# Antibody Fv variants against ribosomal protein uS17c

The target was small ribosomal subunit protein uS17c from Fungi incertae sedis.

Target sequence: MARQNFIGMVISTAMQKTVKVKVARQFIHPKVLKTIKTHKNFFAHDEKESCSIGDVVRIEACRPLSKMKSFTVAEIIRLVNSYHNNYFRSKF

Starting Fv, with the heavy chain (HC) and light chain (LC) each numbered sequentially: VH: QVQLVQSGAEVKKPGSSVKVSCKASGGSLSTHALSWVRQAPGQGLEYLGWIVMFFGYSKYNEKFKGRVTITADKSTSTAYMELSSLRSEDTAVYYCARLPRRGYNDDEEGDYWGQGTMVTVSS VL: DVVMTQSPLSLPVTLGQPASISCRSSQSLLSSGGNNYLYWFQQRPGQSPRRLIYKASNRASGVPDRFSGSGSGTDFTLKISRVEAEDVGVYYCMQSIQDIYTFGQGTKLEIK

The predicted pose of the binder on its target:
């Protein structure tokens, strides 16, 4: 199977080799059949400690590296144009 | 390049609130955190917290126990720092700044400081 | 919080002589990627601070080469090889390894 991945915003870099990533989630509520937008936080491995607060990152599922950490930072997405800005603004 | 312009000096009574603005100009909207730092007269620099204006996400130094609130108006590229329940020891110059961050170099980013806003708390 | 401790807090120096300022952190500032997230700022009288040194040892653009930074982990030093009158001010170290940045207490450099 393809590895599960998410795009999110780095909201904490306080832990060694680990970033906290806020990921937008979307699902259809089973009772009202409406799209519901929520957020979930993931811990992702940042081996080189190169992420900063506010960075948009793609995280990928990996073998558990610790009790709470089953993702790794696969890509730091540098927002360089207004199209990316508008897209990610709507996600958060 | 990036310019940070702050609101003018304020004199406040103990127990009231102050809201300092910081307008960013000369650059595009960024995911870079905008920081707030204060300096009491004759004292050192003290970090208050930050906001990522693009996302409206902020965090605060726990020292201030919920007295500080940092917000942004993305349409005007302006951040705000509000400090409530003012005490005389809150008398200080308040700076907004885009400070160096990990993962980045001087060649990619520098530091930019506002001119500072004097807030005087006296009865 | 990462506690940043500077010494000395007051530094009177004769013009043309060297100056040295120490900064110690309560936690290592050395990242696993090999960078020390330690910065030196200068605040001249009446001005906003400005960055002198980034990542412990790199001079920022426009900073004279008489300024140098060194150190790693928890112990860092800012040196001025020959102090000039324009160097009067307060010098701060700052860490960026954590979400909430912290500054040293400052070192006031004066010409005696």
């Amino acid at each position: 199977m393809a590895r599960q991945n998410f795009i999110g915003m780095v909201i904490s870099t306080a832990m060694q080799k680990t970033v906290k990533v806020k990921v937008a989630r979307q699902f259809i509520h089973p009772k009202v059949l409406k799209t519901i937008k929520t957020h979930k936080n993931f811990f992702a491995h940042d081996e080189k400690e190169s992420c900063s607060i506010g960075d948009v990152v793609r995280i990928e599922a990996c073998r558990p590296l610790s009790k709470m950490k089953s993702f790794t930072v696969a890509e730091i997405i540098r927002l360089v144009n207004s199209y990316h800005n508008n897209y990610f603004r709507s996600k958060f | 390049q990036v310019q940070l312009v702050q609101s003018g000096a304020e004199v406040k009574k103990p127990g009231s609130s102050v809201k300092v603005s910081c307008k960013a100009s000369g650059g595009s909207l960024s995911t870079h955190a905008l920081s707030w730092v204060r300096q009491a007269p004759g004292q050192g620099l003290e970090y208050l917290g930050w906001i990522v204006m693009f996302f409206g996400y902020s965090k605060y130094n726990e020292k201030f126990k919920g007295r500080v609130t940092i917000t942004a108006d993305k349409s005007t590229s302006t951040a705000y720092m509000e400090l409530s329940s003012l005490r005389s020891e809150d008398t200080a110059v308040y700076y907004c700044a885009r400070l160096p961050r990990r993962g980045y170099n001087d060649d990619e980013e520098g530091d930019y400081w506002g001119q500072g806003t004097m807030v005087t708390v006296s009865s | 919080d990462v506690v940043m401790t500077q010494s000395p807090l007051s530094l009177p120096v004769t013009l043309g002589q060297p100056a040295s300022i120490s900064c110690r952190s309560s936690q290592s500032l050395l990242s696993s990627g090999g960078n020390n997230y330690l910065y030196w700022f200068q605040q001249r009288p009446g001005q906003s601070p400005r960055r002198l040194i980034y990542k412990a040892s790199n001079r920022a653009s426009g900073v004279p080469d008489r300024f140098s930074g060194s150190g790693s982990g928890t112990d860092f030093t800012l040196k001025i090889s020959r102090v000039e009158a324009e160097d009067v001010g307060v010098y701060y170290c700052m860490q960026s390894i954590q979400d909430i940045y912290t500054f040293g207490q400052g070192t006031k450099l004066e010409i005696k």

All structures and outcomes were computed rather than measured, with each mutant judged by a score of its predicted interface.

## 1. HC Y57F + HC R101H + LC Q98W

HC Y57F + HC R101H + LC Q98W ranked lower than the starting design. Originally, HC Y57 in CDR-H2 lay against target M9 and I11, HC R101 in CDR-H3 rested on target S52, and LC Q98 in CDR-L3 grazed target A14. The mutant could not be placed reliably on the target, and no single replacement could be blamed.

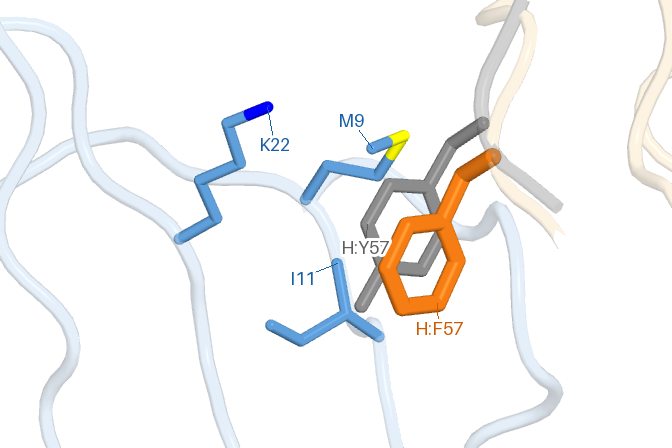
HC Y57F near target M9, I11 and K22, with the old side chain gray, the new one orange and target residues blue. Only one of the repeated predictions is pictured each time, with dashes for its possible hydrogen bonds; only those that persist from model to model count as bonds in the text.

## 2. HC R102W + LC S31R + LC D99L

HC R102W + LC S31R + LC D99L was predicted to be deleterious. HC R102 in CDR-H3 had formed a salt bridge with target D46, LC S31 in CDR-L1 had touched target E49, and LC D99 in CDR-L3 had hydrogen-bonded to target S12, T13 and A14. The new binding mode was uncertain, but tryptophan and leucine seemed poorly suited to these polar partners.

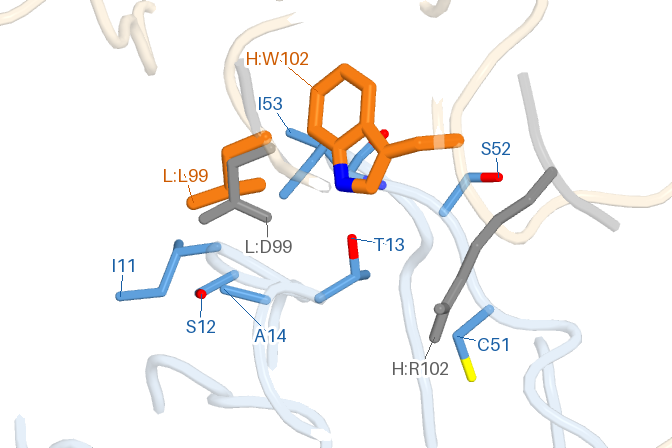
HC R102W + LC D99L, overlaid on the earlier pose, with target I11 to A14 and C51 to I53.

## 3. LC D99F

LC D99F alone gave a poorer predicted binder. The aspartate had accepted hydrogen bonds from the backbone of target T13 and A14, a role that a phenyl ring cannot fill. Although no dependable model of the complex emerged, this isolated replacement suggested that the target loop favored a small, charged acceptor.

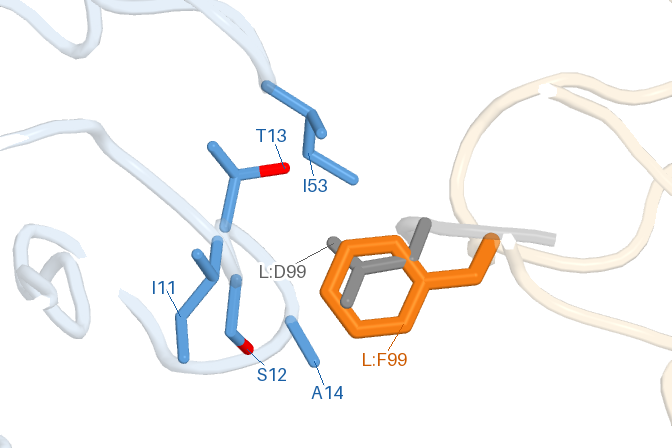
LC D99F beside target S12, T13, A14 and I53.

## 4. HC R102W + HC G103L

By the score, HC R102W + HC G103L was inferior. Besides its salt bridge, HC R102 had bonded to the backbone of target C51, while its neighbor HC G103 only skimmed target S50, S52 and R78. Lost charge or added bulk in CDR-H3 may have been responsible, but the mutant's placement was too uncertain to tell.

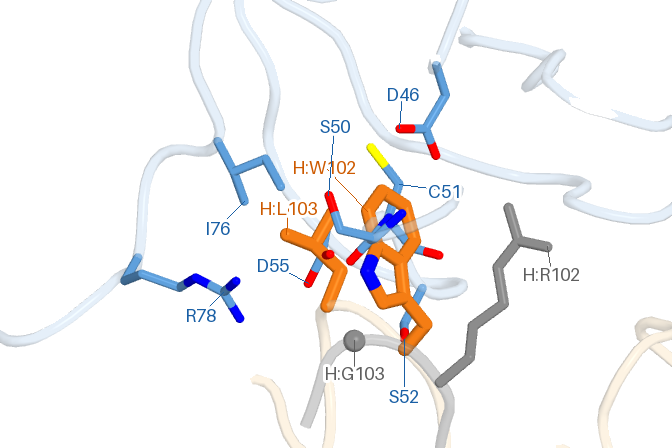
HC R102W + HC G103L, overlaid on the earlier pose, with target D46, S50, C51, S52 and R78.

## 5. HC W50I + HC F55I + LC D99L

HC W50I + HC F55I + LC D99L was predicted to destabilize the complex. In CDR-H2, HC W50 had contacted target I53, and HC F55 had covered the hydrophobic target residues M9, V56 and F92. The new contacts were unresolved. Removing the LC D99 carboxylate could have sufficed, leaving the effect of either isoleucine open.

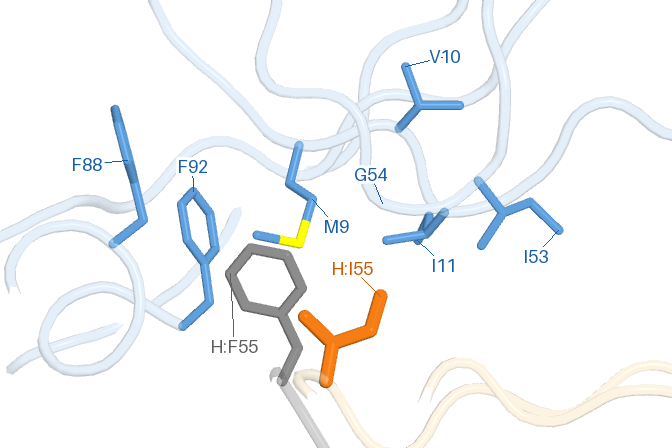
HC F55I among target M9, I11, F88 and F92.

## 6. HC Y57G + HC R101N + LC I97L

The mutant HC Y57G + HC R101N + LC I97L ranked below the running best. Glycine removed the ring that had met target M9 and I11, and asparagine shortened the side chain beside target S52. LC I97 in CDR-L3 had made only marginal contact with target T13. Lost packing was a plausible cause, though no reliable pose supported it.

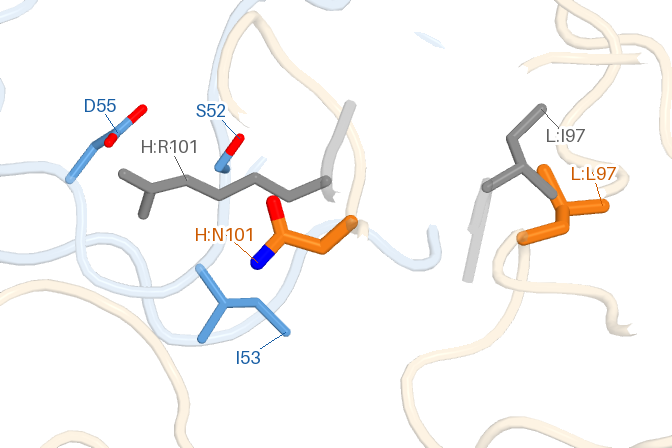
HC R101N + LC I97L with target S52, I53 and D55.

## 7. HC F55M + HC R102A

HC F55M + HC R102A yielded a poorer predicted binder. Methionine kept HC position 55 hydrophobic, whereas alanine removed the group that had engaged target D46 and the C51 backbone. The complex was not modelled with confidence, and the two effects could not be separated.

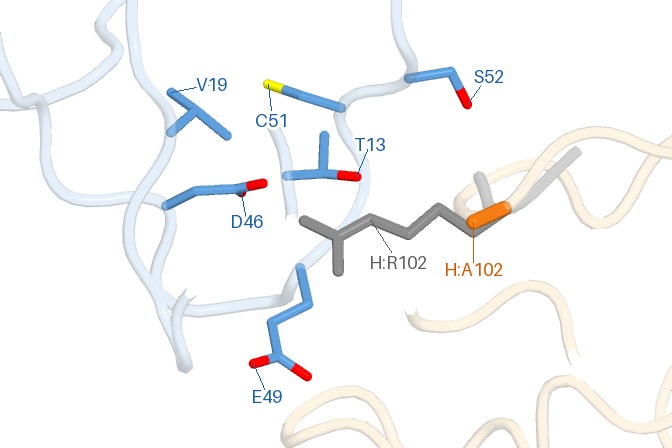
HC R102A, overlaid on the earlier pose, with target T13, D46, E49 and C51.

## 8. HC R102N + LC D99I

HC R102N + LC D99I was inferior by the score, so the starting design remained the running best. Each replacement removed a charged side chain from a polar site, around target D46 and target S12 to A14, respectively. Either loss could have accounted for the outcome, and the mutant again lacked a trustworthy pose.

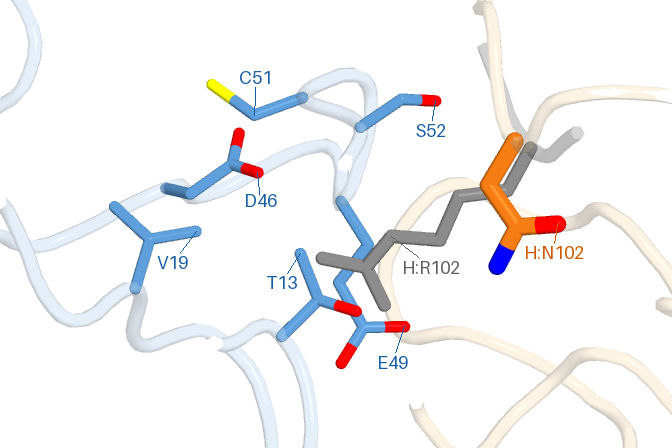
HC R102N, overlaid on the earlier pose, with target T13, D46, E49 and C51.

## 9. HC W50M

HC W50M ranked far higher and became the running best. Methionine lay against target I53, as tryptophan had. Nearby, HC Y57 gained contact with target I53 and a hydrogen bond to the target I11 backbone, so a slimmer, flexible side chain may have let CDR-H2 settle more comfortably.

The contacts did not fully explain so large a gain: some LC packing on target S12 and K17 disappeared, and HC K74 approached the like-charged target R89.

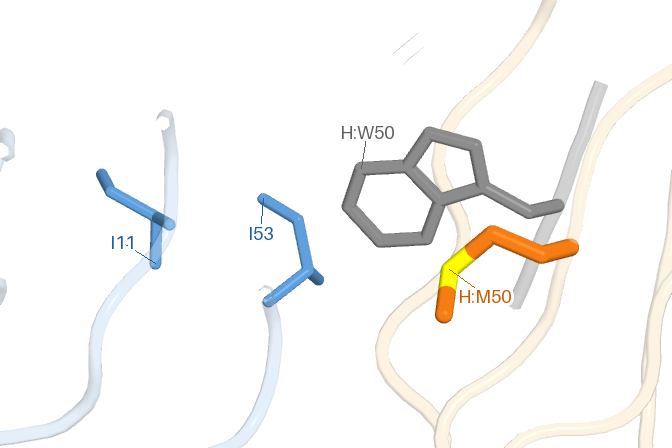
HC W50M beside target I11 and I53.

## 10. HC R101Q + HC R102K

Added to HC W50M, HC R101Q + HC R102K was predicted to be beneficial and was carried forward. HC Q101 stayed against target S52 and added a hydrogen bond to the target I53 backbone. HC K102 gave up the arginine's links to target D46 and C51 and bonded to the target T13 backbone, while its own backbone still held target S52.

The salt bridge to target D46 was thus dispensable in this setting. The new bonds to the target backbone may have compensated, although neither replacement could be credited alone.

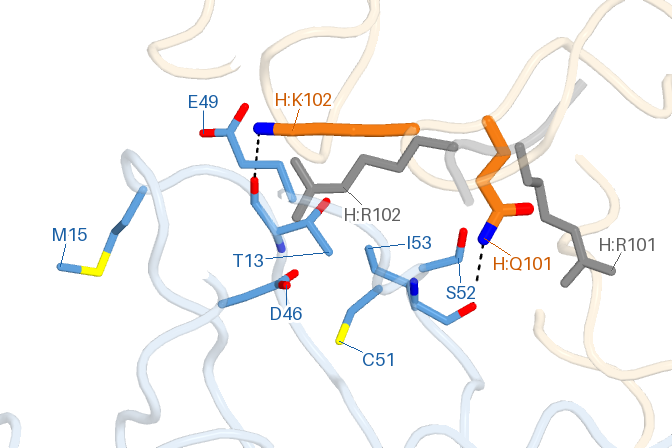
HC R101Q + HC R102K with target T13, D46, C51, S52 and I53.

## 11. LC L30I + LC S31R + LC S32T

LC L30I + LC S31R + LC S32T was predicted to stabilize the complex, and all three CDR-L1 replacements were retained. In the preceding running best, LC S31 had hydrogen-bonded to target E49. Arginine formed a salt bridge there, lay along target Q16 and reached the backbone of target T13 and A14.

LC T32 bonded to target E49, where serine had faced target Q16 and K17. LC I30 made no steady contact, whereas leucine had brushed target Q16. The arginine's reach and charge offered a plausible explanation, but its contribution was not isolated.

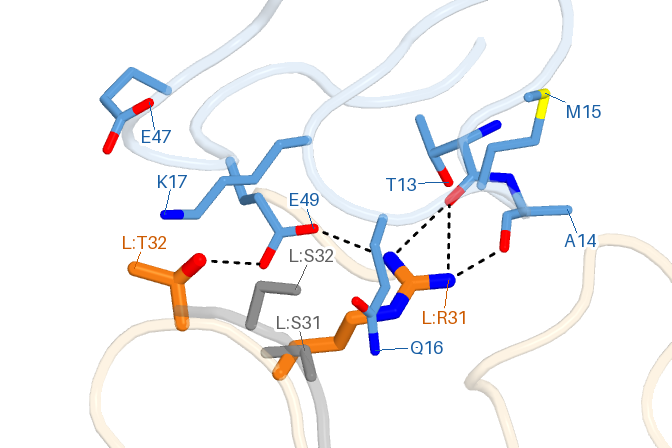
LC S31R + LC S32T with target T13, A14, Q16, K17 and E49.

## 12. LC R31Y + LC Q98W

LC R31Y + LC Q98W ranked lower than the running best. Tyrosine preserved the contacts with target A14 and Q16 but lost the salt bridge to target E49 and the bond to the target T13 backbone. HC K102 shifted from the target T13 side chain toward E49. Because LC W98 remained as peripheral as glutamine, loss of the arginine seemed the likelier cause.

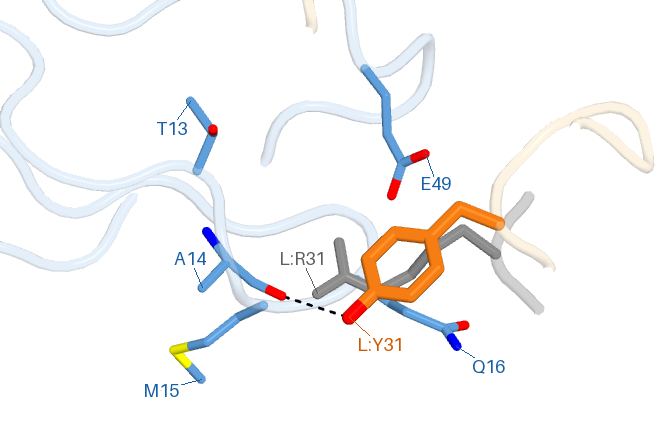
LC R31Y beside target T13, A14, Q16 and E49.

## 13. HC Y57N + HC Y104V

The pair HC Y57N + HC Y104V was predicted to be deleterious. HC N57 still touched target M9 but no longer I11. In CDR-H3, HC Y104 had rested on target S52 and R78, whereas valine found no consistent partner, and the HC G103 backbone bond to target R78 also vanished. The smaller side chains probably left too much surface uncovered.

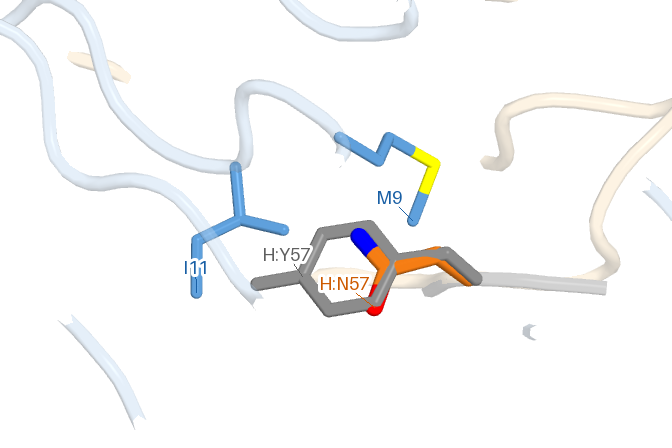
HC Y57N beside target M9 and I11.

## 14. HC Y104R + LC I30V + LC T32S

HC Y104R + LC I30V + LC T32S was predicted to be neutral and was not adopted. HC R104 kept contact with target S52 and exchanged packing on target R78 for a salt bridge with target D55. LC S32 bonded to target Q16 instead of E49, and LC V30, like isoleucine, had no steady partner. The gains and losses appeared to balance.

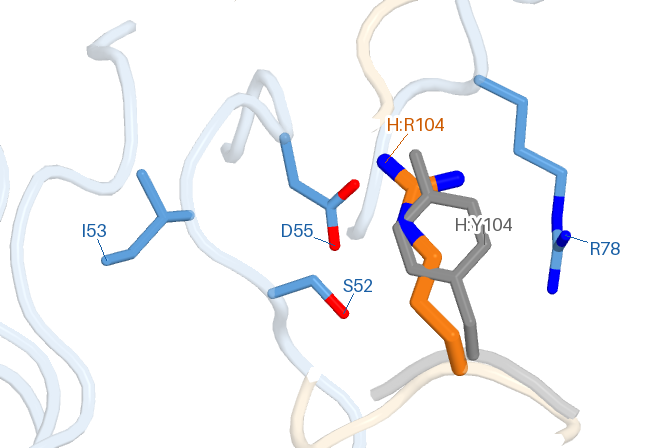
HC Y104R with target S52, I53, D55 and R78.

## 15. HC G103M + LC I30T + LC T32D

HC G103M + LC I30T + LC T32D was a poorer predicted binder. Methionine lay across target S50, C51 and S52, but target R78 lost both the glycine's backbone bond and its contact with HC Y104. LC D32 turned from target E49 to Q16, while LC T30 stayed disengaged. A side chain at HC position 103 may have disturbed the fit of CDR-H3 despite adding contacts.

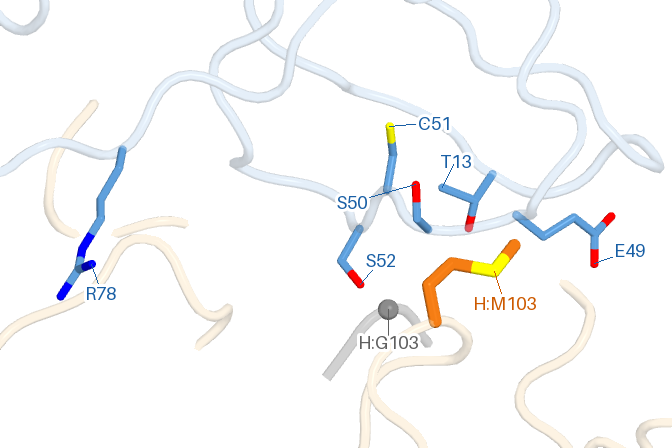
HC G103M with target S50, C51, S52 and R78.

## 16. HC T31H + LC D99Q

HC T31H + LC D99Q was far inferior by the score. In CDR-H1, histidine kept the threonine's contact with target L79 but not G54. LC Q99 still bonded to target S12, but traded the backbone of target T13 and A14 for that of I11, which HC K59 in CDR-H2 released. This fitted a specific preference for aspartate, although the histidine may have shared the cost.

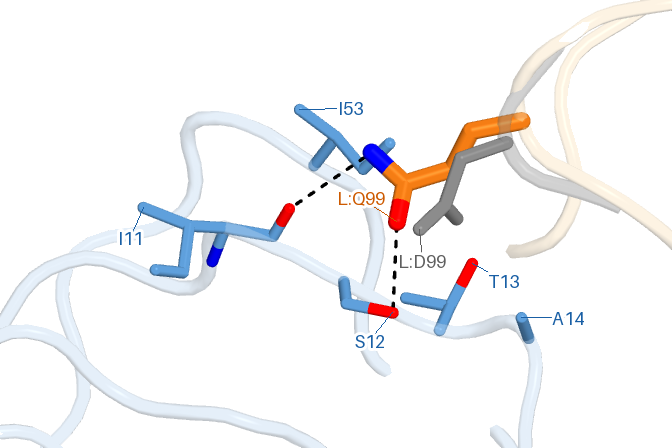
LC D99Q with target I11 to A14 and I53.

## 17. LC T32D

On its own, LC T32D ranked about level with the running best, which kept threonine. Aspartate gave up the bonds to target E49 and instead made a salt bridge with target K17 and a bond from its backbone to target Q16. These alternative partners apparently compensated, which pointed toward HC G103M as the likelier liability in mutant 15.

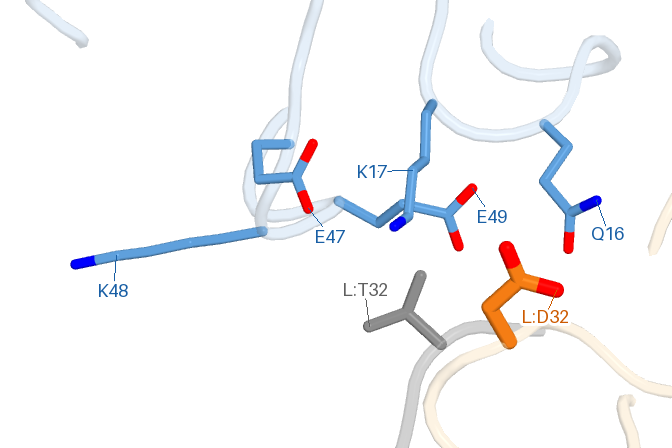
LC T32D with target Q16, K17 and E49.

## Final design

The best design was mutant 11, which ranked far higher than the start and had a moderately confident predicted interface. It carried HC W50M + HC R101Q + HC R102K + LC L30I + LC S31R + LC S32T.

Final sequence: VH: QVQLVQSGAEVKKPGSSVKVSCKASGGSLSTHALSWVRQAPGQGLEYLGMIVMFFGYSKYNEKFKGRVTITADKSTSTAYMELSSLRSEDTAVYYCARLPQKGYNDDEEGDYWGQGTMVTVSS VL: DVVMTQSPLSLPVTLGQPASISCRSSQSLIRTGGNNYLYWFQQRPGQSPRRLIYKASNRASGVPDRFSGSGSGTDFTLKISRVEAEDVGVYYCMQSIQDIYTFGQGTKLEIK

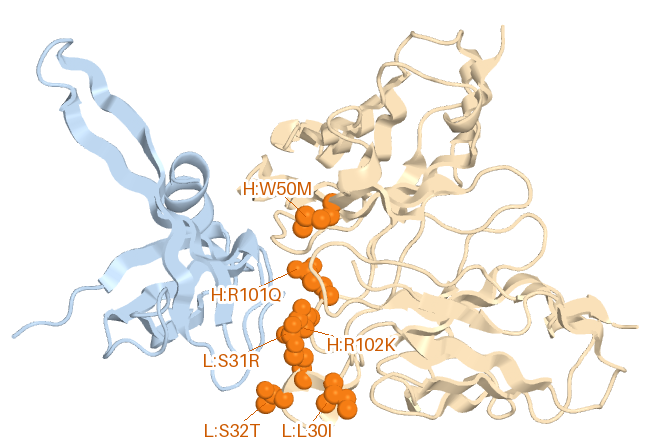
The final complex, with the target pale blue, the binder pale orange and side chains that differ from the start as orange spheres.

## What the predictions favored

In CDR-H2, the predictions favored hydrophobic coverage. HC F54 and F55 lay over the target surface around L79 and R89, with HC F55 also reaching target M9, V56, F88 and F92, and HC Y57 covered target M9 and I11. Methionine in place of tryptophan at HC position 50 gave the only gain traceable to a single replacement.

The target loops favored polar side chains able to reach their backbone: LC D99 at target S12 to A14, HC Q101 at target S52 and I53, HC K102 at target T13, and LC R31 linking target T13 and A14 with E49. HC position 104 appeared to accept a long side chain, tyrosine or arginine, and LC position 32 tolerated small polar or acidic ones.

The clearest change to avoid was replacing LC D99. On the weaker evidence of combined replacements, the predictions also disfavored uncharged residues at HC position 102, bulk in place of HC G103, small side chains at HC positions 57 and 104, and tyrosine in place of LC R31.